# Designing a minibinder for an ASCH domain protein

An arginine sat in a loop at this binding site, its positive charge followed directly by a glutamate and an aspartate. It belonged to the target, an ASCH domain protein from Actinomycetes, and faced a 94-residue minibinder. All structures and binding outcomes here were computed, not measured.

Target sequence: MQTIGFHPDYLEPVRAGTKVTTVRYREDMVVGPAELVFDTQPTIALTGEVTGVRRTRLDELTDADARADGFADRDALIERLRTVHYPDLPDDADVTVVYFRADGPA

Starting binder: SRSLITVRELARIARADAEATGRAKEVWSRFHLIVERAGVDPLDEDAELDFRKLSRFDAERLAGMFQRGKRAPDPRVRRLAARALSRLRRVRDQ

Here is the predicted structure of the unmutated complex.
């Protein structure tokens, strides 16, 4: 079992099924059962599973990757990553696209 | 600020790491050194460590411990470790 932390803004897209990936920088991830924990007040947890892990580079992400992550296009995803999650994210960063399924309340 | 973690919270993650790795002496020694180098008393459970005070080396040591903690048997430790890692990554490079 592993826990994956999420910004509160991602609770609704994950529940709605419009966010089915999360892009991580300098964070290890394994395929298997997962608890999806949202940093809301109070904390909300969903049960789920990491179904796939793809290593790539930030500058190789596509618009399709962004839409799977819940963003309109690549530029919107990268801007969000830099402003909210990783302030010093280089263009050539190694990133992990984490594929997951969210089930229901943990 | 979201760059903070209490000594108590760090110690809980460290205890789980010591149990998981079987390397308690190494884990606790590293814990104490990192906390002291960040200017915090490792025996003061209510004191707060500021991730911005860490060297790059010490930050990566804590990141490794937090990543392992996300898989700890205790769900409270897993959630704490996941939050700690997120806060650590939001800190700009030093």
């Amino acid at each position: 079992m592993q826990t994956i932390g999420f910004h509160p803004d991602y609770l609704e897209p994950v529940r709605a099924g419009t966010k089915v990936t999360t892009v991580r920088y300098r964070e290890d991830m394994v395929v298997g059962p997962a608890e999806l924990v949202f940093d809301t007040q109070p904390t909300i947890a969903l049960t789920g599973e990491v179904t796939g892990v793809r290593r790539t580079r930030l500058d190789e992400l596509t618009d399709a990757d962004a839409r799977a992550d819940g963003f309109a296009d690549r530029d919107a995803l990268i801007e969000r990553l830099r402003t909210v999650h990783y302030p010093d994210l280089p263009d050539d960063a190694d990133v992990t696209v984490v594929y997951f399924r969210a089930d229901g309340p943990a | 600020s979201r760059s903070l973690i209490t000594v108590r919270e760090l110690a809980r993650i460290a205890r789980a790491d010591a149990e998981a790795t079987g390397r308690a002496k190494e884990v606790w020694s590293r814990f104490h050194l990192i906390v002291e180098r960040a200017g915090v008393d490792p025996l003061d459970e209510d004191a707060e460590l500021d991730f911005r005070k860490l060297s790059r080396f010490d930050a990566e040591r804590l990141a490794g411990m937090f990543q392992r903690g996300k898989r700890a048997p205790d769900p409270r430790v897993r959630r704490l470790a996941a939050r700690a890692l997120s806060r650590l990554r939001r800190v700009r490079d030093q």

The binder's third and fourth helices met that loop, target Arg26, Glu27 and Asp28, along with strands carrying target Thr3, Glu35 and Val37. A script chose the binder substitutions, applying each set to the best design so far, initially the starting binder.

Design 1. Glu60 to Trp came with Arg78 to Asn. Glu60 had formed a salt bridge with target Arg26, while Arg78 lay against target Met1 and hydrogen-bonded to Thr3. The variant was predicted to bind far less tightly than the starting binder. No reliable pose emerged, perhaps partly because tryptophan could not replace the charge pair.

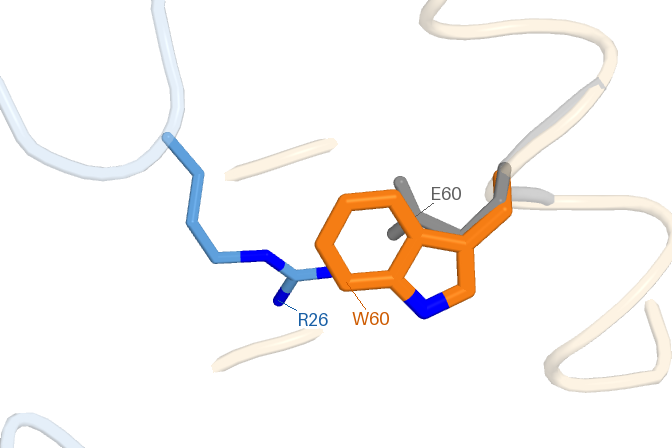
Glu60 to Trp near target Arg26, overlaid on the earlier pose, with the old side chain gray, the new one orange and the target blue. Each close-up shows one of several predicted models, with close polar atoms joined by dashes; some don't hold up in repeat predictions, and the text doesn't count them.

Design 2. Gln67 to Arg accompanied Arg79 to Glu. Gln67 had touched target Glu27 and hydrogen-bonded to the Asp28 backbone; Arg79 had paired with target Glu35 and rested on Val37. Following these substitutions, predicted binding was far weaker. The binder could not be placed confidently, plausibly because both new side chains faced like charges.

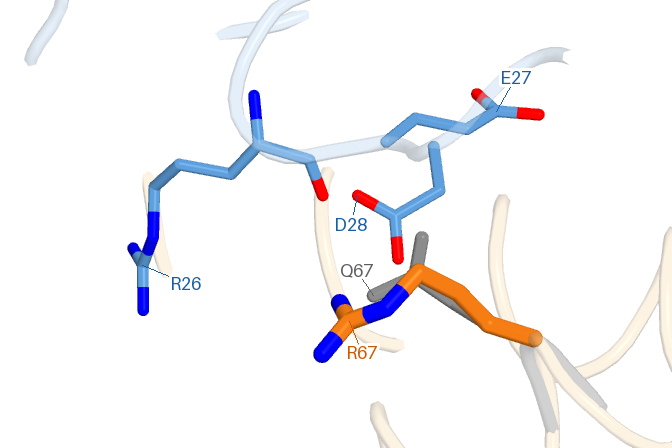
Gln67 to Arg, overlaid on the earlier pose beside target Arg26, Glu27 and Asp28.

Design 3. Arg71 to Asn and Ala82 to Pro altered residues touching target Gln2 and Thr3, respectively. The variant's modelled binding greatly underperformed the best design so far. Its pose was uncertain. Proline may have disrupted helix 4, though its effect was not isolated.

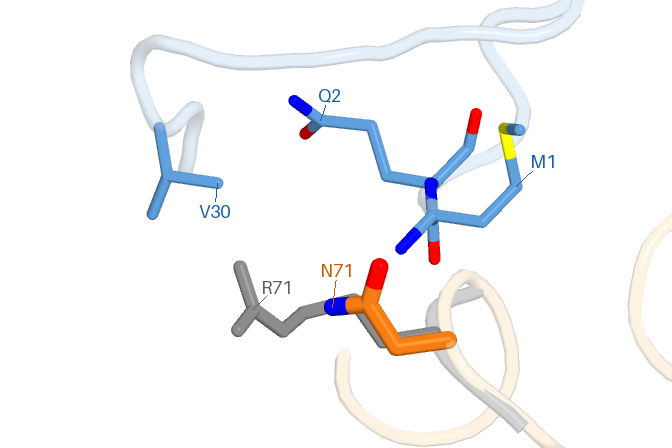
Arg71 to Asn, overlaid on the earlier pose near target Met1, Gln2 and Val30.

Design 4. Lys70 to Val came with Arg79 to Lys. Lys70 had made a backbone hydrogen bond with target Thr3 and a salt bridge with Glu27; Arg79 had paired with target Glu35. Given these changes, the variant was expected to fall far short in binding. No dependable pose remained. Valine's lack of charge and lysine's shorter reach could both have contributed.

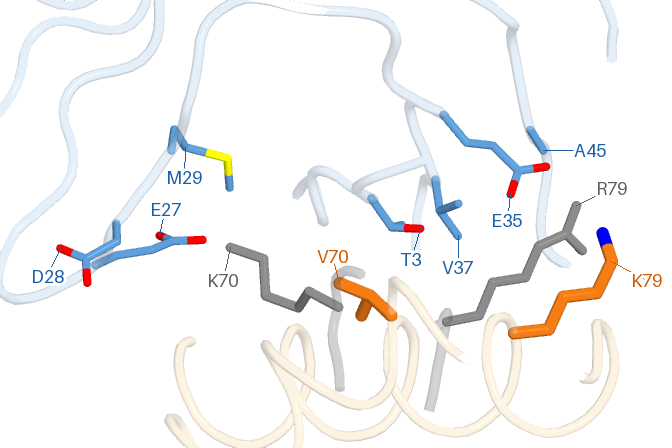
Lys70 to Val and Arg79 to Lys, with target Thr3, Glu27, Glu35 and Val37.

Design 5. Gln67 to Leu was joined by Arg89 to Asn. The old residues had hydrogen-bonded to the target backbone at Asp28 and Arg26, respectively. The variant was predicted to bind less tightly. Leu67 still touched target Glu27 and Asn89 touched target Tyr86, but both hydrogen bonds vanished, a likely cost. Binder Arg71 also left target Gln2.

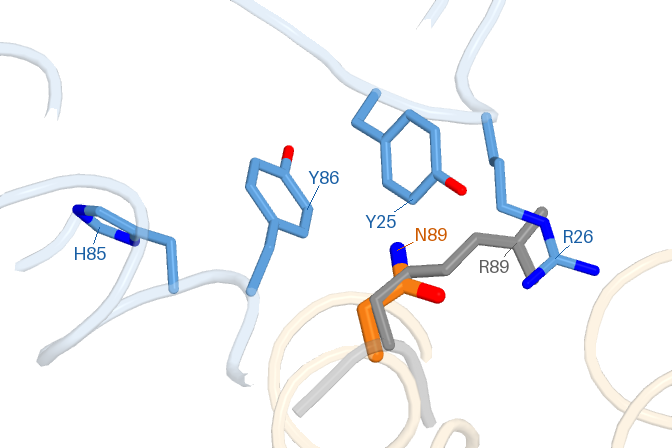
Arg89 to Asn among target Tyr25, Arg26, His85 and Tyr86.

Design 6. Arg78 to Phe changed the neighbour of target Met1 and Thr3, while Arg92 to Asn changed a tail residue that had touched target Pro87 and paired with Asp88. Following both, computed binding dropped sharply. Without a trustworthy pose, neither substitution could be singled out.

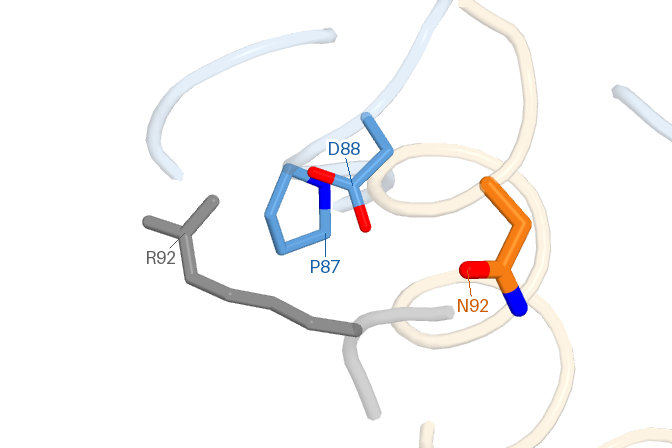
Arg92 to Asn, overlaid on the earlier pose beside target Pro87 and Asp88.

Design 7. Lys70 to Tyr came with Arg90 to Ala. Lys70 had held target Thr3 and Glu27, whereas Arg90 had only grazed target His7, Val84, His85 and Pro87. Predicted binding trailed the best design so far by a wide margin. The pose was unresolved; losing the Glu27 salt bridge was one plausible cause.

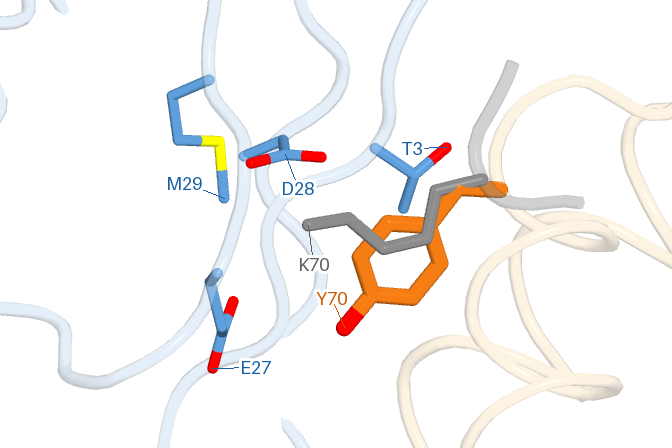
Lys70 to Tyr with target Thr3, Glu27, Asp28 and Met29.

Design 8. Arg90 to Tyr alone changed that lightly engaged position in helix 4. With this substitution, the variant was expected to fall short in binding. The ring settled against target Val84 and His85, but binder Asp93 lost its backbone hydrogen bond to target Asp88. The rigid bulk may have displaced the tail.

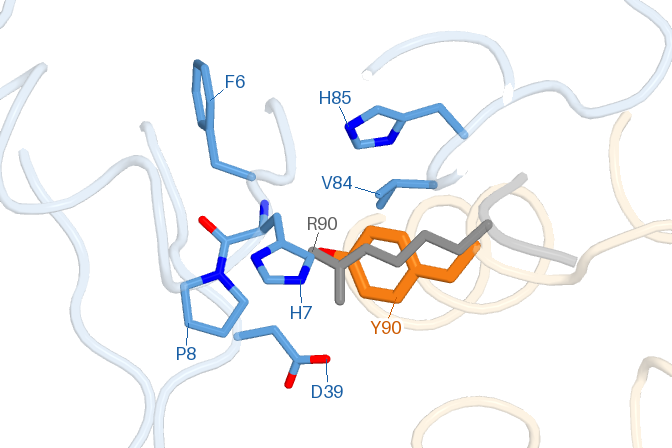
Arg90 to Tyr near target His7, Val84 and His85, with the old binder overlaid on the new pose.

Design 9. Glu60 to Gln altered the helix 3 partner of target Arg26. The variant was predicted to bind far less tightly. Gln60 made no lasting contact, and binder Asp93 again lost its hydrogen bond. Because glutamine is nearly glutamate's size, the result pointed to the negative charge as the important feature.

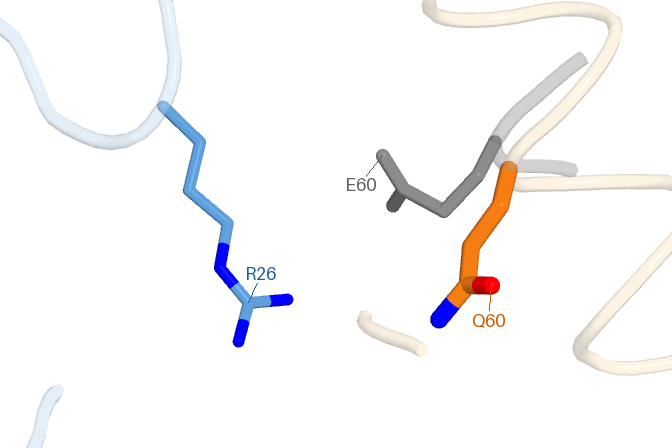
Glu60 to Gln beside target Arg26.

Design 10. Gln67 to Arg and Arg79 to Lys changed the partners of target Asp28 and Glu35, respectively. Following this pair, modelled binding was much weaker. No convincing pose appeared even with position 79 still positive, suggesting that arginine fitted poorly at 67, that lysine was inadequate at 79, or both.

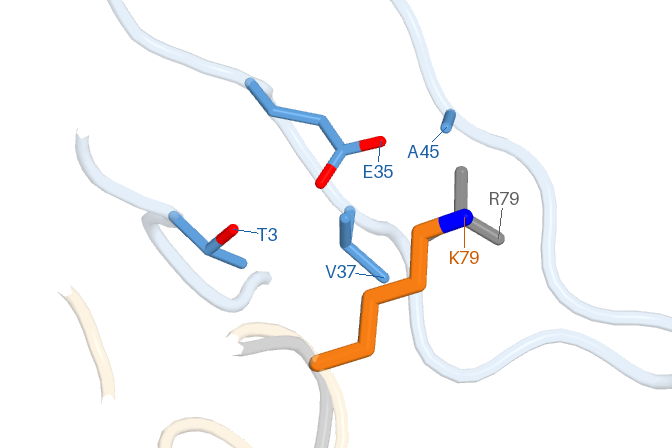
Arg79 to Lys, overlaid on the earlier pose near target Thr3, Glu35, Val37 and Ala45.

Design 11. Glu60 to Ala and Arg92 to Met replaced residues salt-bridged to target Arg26 and Asp88, respectively. The variant's computed binding heavily underperformed the best design so far. Its placement was uncertain. Judging from design 9, losing the charge at 60 could have been enough.

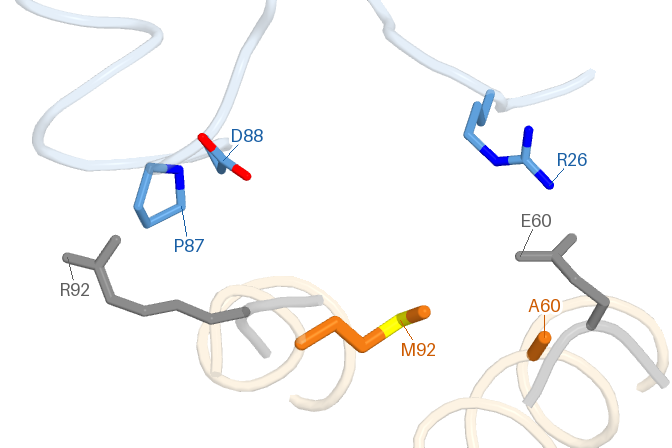
Glu60 to Ala and Arg92 to Met, with target Arg26, Pro87 and Asp88.

Design 12. Gln67 to Arg came with Arg90 to His. Gln67 had bonded to the target's Asp28 backbone, and Arg90 had brushed the region around target His85. Given both, binding was expected to fall far short. No clear pose emerged. Arginine at 67 was again a suspect, despite the acidic target residues nearby, but was never tested alone.

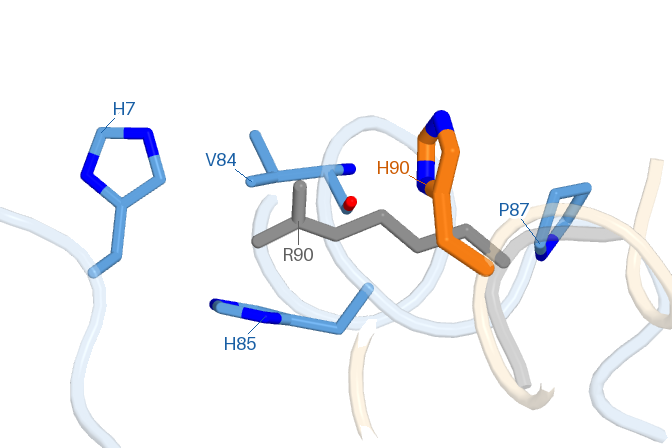
Arg90 to His, overlaid on the earlier pose near target His7, Val84, His85 and Pro87.

Design 13. Met65 to Phe changed a residue with no steady target contact, and Leu85 to Glu changed one resting against target Glu27. The variant was predicted to bind much less tightly. It had no reliable pose, possibly because the two glutamates repelled each other, though Phe65 may have contributed.

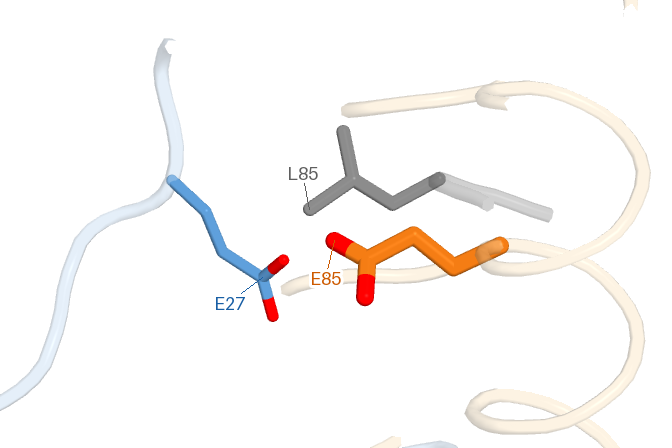
Leu85 to Glu beside target Glu27.

Design 14. Arg89 to Glu reversed the charge of a residue that had lain against target Arg26 and Tyr86, hydrogen-bonding to the Arg26 backbone. Following the reversal, predicted binding fell steeply. The pose became uncertain. Glutamate cannot donate that hydrogen bond, which, with the packing, probably mattered more than relieving repulsion between the arginines.

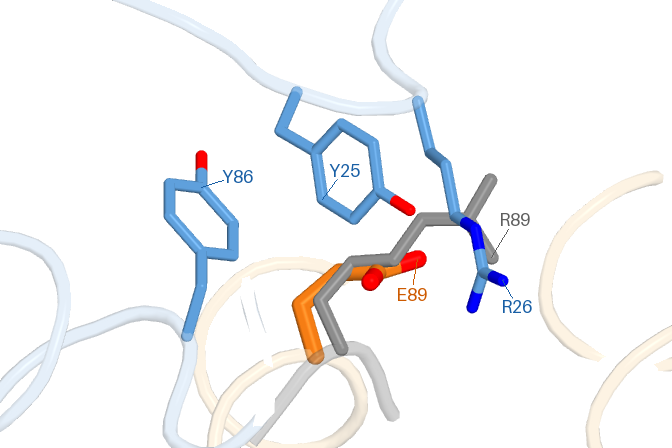
Arg89 to Glu with target Tyr25, Arg26 and Tyr86.

Design 15. Arg79 to Tyr replaced the helix 4 residue that had paired with target Glu35 and leaned on Val37. Modelled binding lagged far behind the best design so far. No credible pose remained, suggesting that an aromatic ring could not stand in for the long, charged side chain.

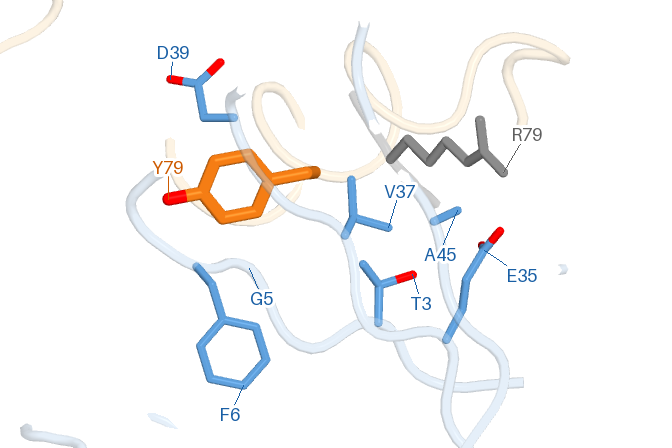
Arg79 to Tyr near target Thr3, Glu35, Val37 and Asp39.

Design 16. Ala14 to Val in helix 1 and Arg76 to Ala in helix 4 changed residues without persistent target contacts. Given these substitutions, the variant was expected to surpass the starting binder in binding, and both were carried forward. Neither new residue engaged the target, although binder Lys70 gained a hydrogen bond to the target's Asp28 backbone. The effect was presumably indirect; contacts at the altered positions did not explain it.

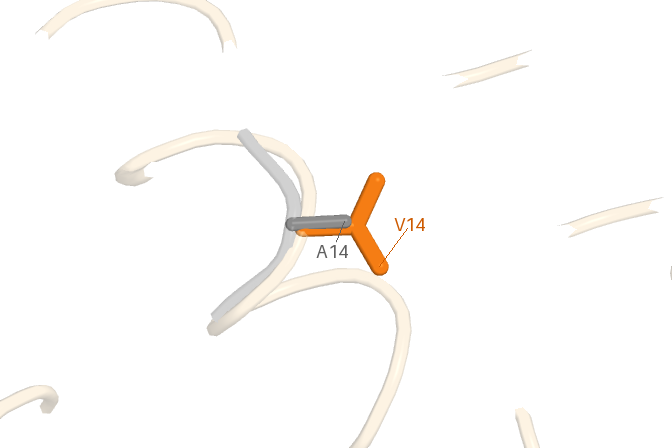
Ala14 to Val, with no target residue close enough to be drawn.

Design 17. Gln67 to Glu altered the neighbour of target Glu27 and Asp28, while Val91 to His altered a residue with no steady partner. The variant was predicted to bind far less tightly than design 16. It could not be placed reliably. Glu67 would have brought negative charge to an acidic patch and removed a hydrogen bond donor, though His91's share was unknown.

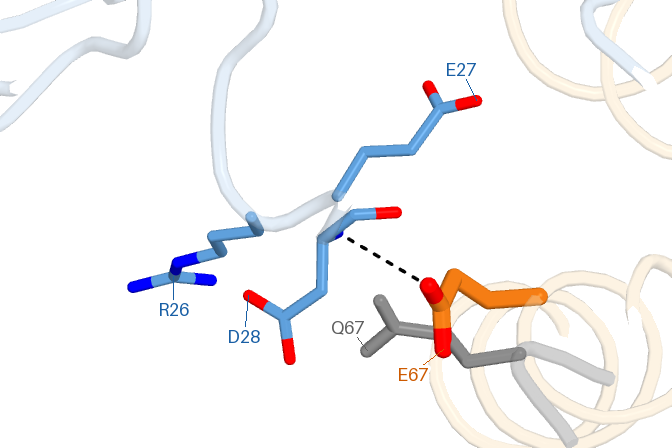
Gln67 to Glu beside target Arg26, Glu27 and Asp28.

Design 18. Arg90 to Ala came with Arg92 to Met. In design 16, Arg90 had rested on target His85 and Arg92 had paired with target Asp88. Following these changes, predicted binding tightened, and both were kept. The new residues only skimmed the target, but binder Arg56 now formed a salt bridge with target Asp88, and binder Arg2 replaced Arg83 as the partner of target Asp39. Binder Lys70 and Arg78 lost hydrogen bonds to target Asp28 and Thr3, respectively. Shedding bulk and charge may have let the binder settle differently.

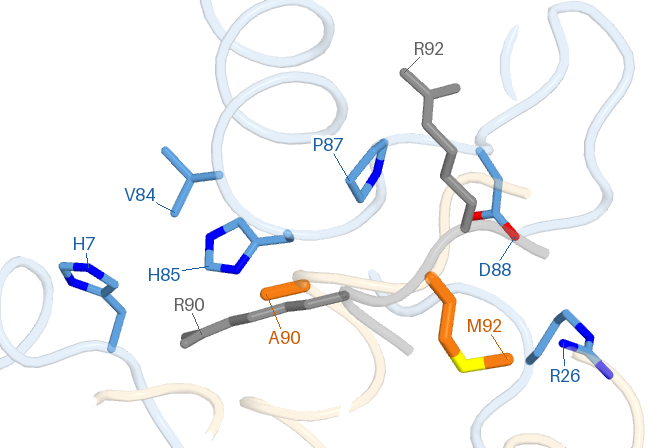
Arg90 to Ala and Arg92 to Met, with target Arg26, Val84, His85, Pro87 and Asp88.

Design 19. Ser86 to Val changed a helix 4 residue that had scarcely reached target Gly5. The variant's predicted binding outperformed design 18, and the substitution was kept. Val86 nestled against Gly5, while binder Arg83 met target Val37 and regained its salt bridge with Asp39. Valine probably filled space left open by glycine's lack of a side chain.

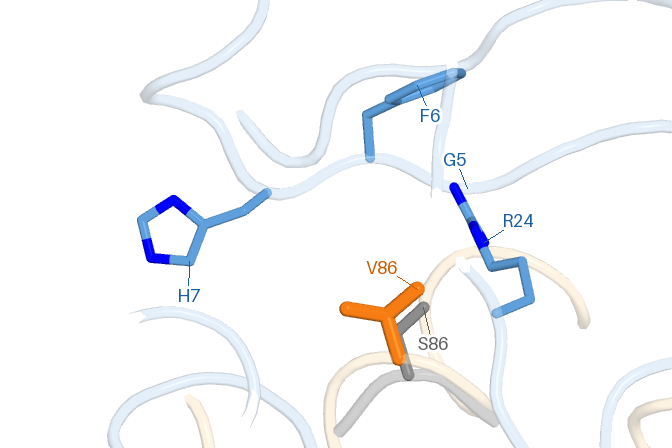
Ser86 to Val with target Gly5, Phe6, His7 and Arg24.

Design 19 was the best overall, with a confidently modelled interface and far better predicted binding than the start. It carried Ala14 to Val, Arg76 to Ala, Ser86 to Val, Arg90 to Ala and Arg92 to Met.

Final binder: SRSLITVRELARIVRADAEATGRAKEVWSRFHLIVERAGVDPLDEDAELDFRKLSRFDAERLAGMFQRGKRAPDPAVRRLAARALVRLRAVMDQ

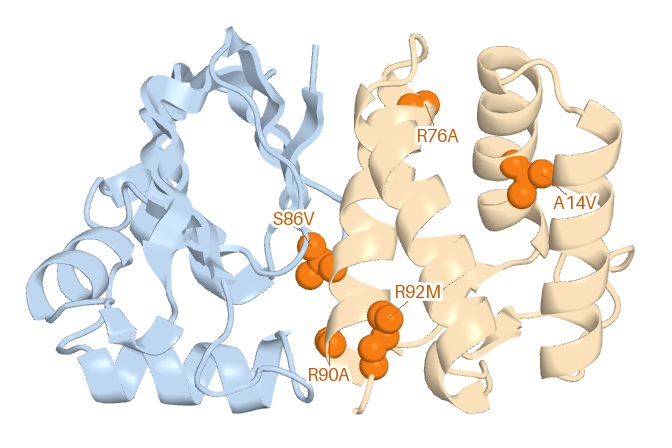
The final complex, with the target pale blue, the binder pale orange and the side chains that differ from the start as orange spheres.

The predictions favored a binder that matched both the charges and the backbone of the target's Arg26 loop. That meant glutamate at 60 for target Arg26, lysine at 70 and uncharged leucine at 85 for target Glu27, and the donors Gln67 and Arg89 for the loop's backbone. Of these, only positions 60 and 89 were tested by single substitutions.

Along the target's strands, the predictions favored arginine at 79 for target Glu35 and Val37, and a compact hydrophobic valine at 86 over target Gly5. In the final model, binder Ala82 lay against target Thr3, and binder Arg2, Arg83 and Arg87 paired with target Asp39. Near target His85, alanine at 90 was favored together with methionine at 92, with binder Arg56 serving target Asp88.

The predictions argued against neutralizing position 60, reversing the charge at 89, or placing tyrosine at 79 or 90. Paired substitutions also cautioned, less firmly, against replacing Gln67, Lys70 or Arg78, putting proline in helix 4, or adding acidic side chains beside target Glu27 and Asp28.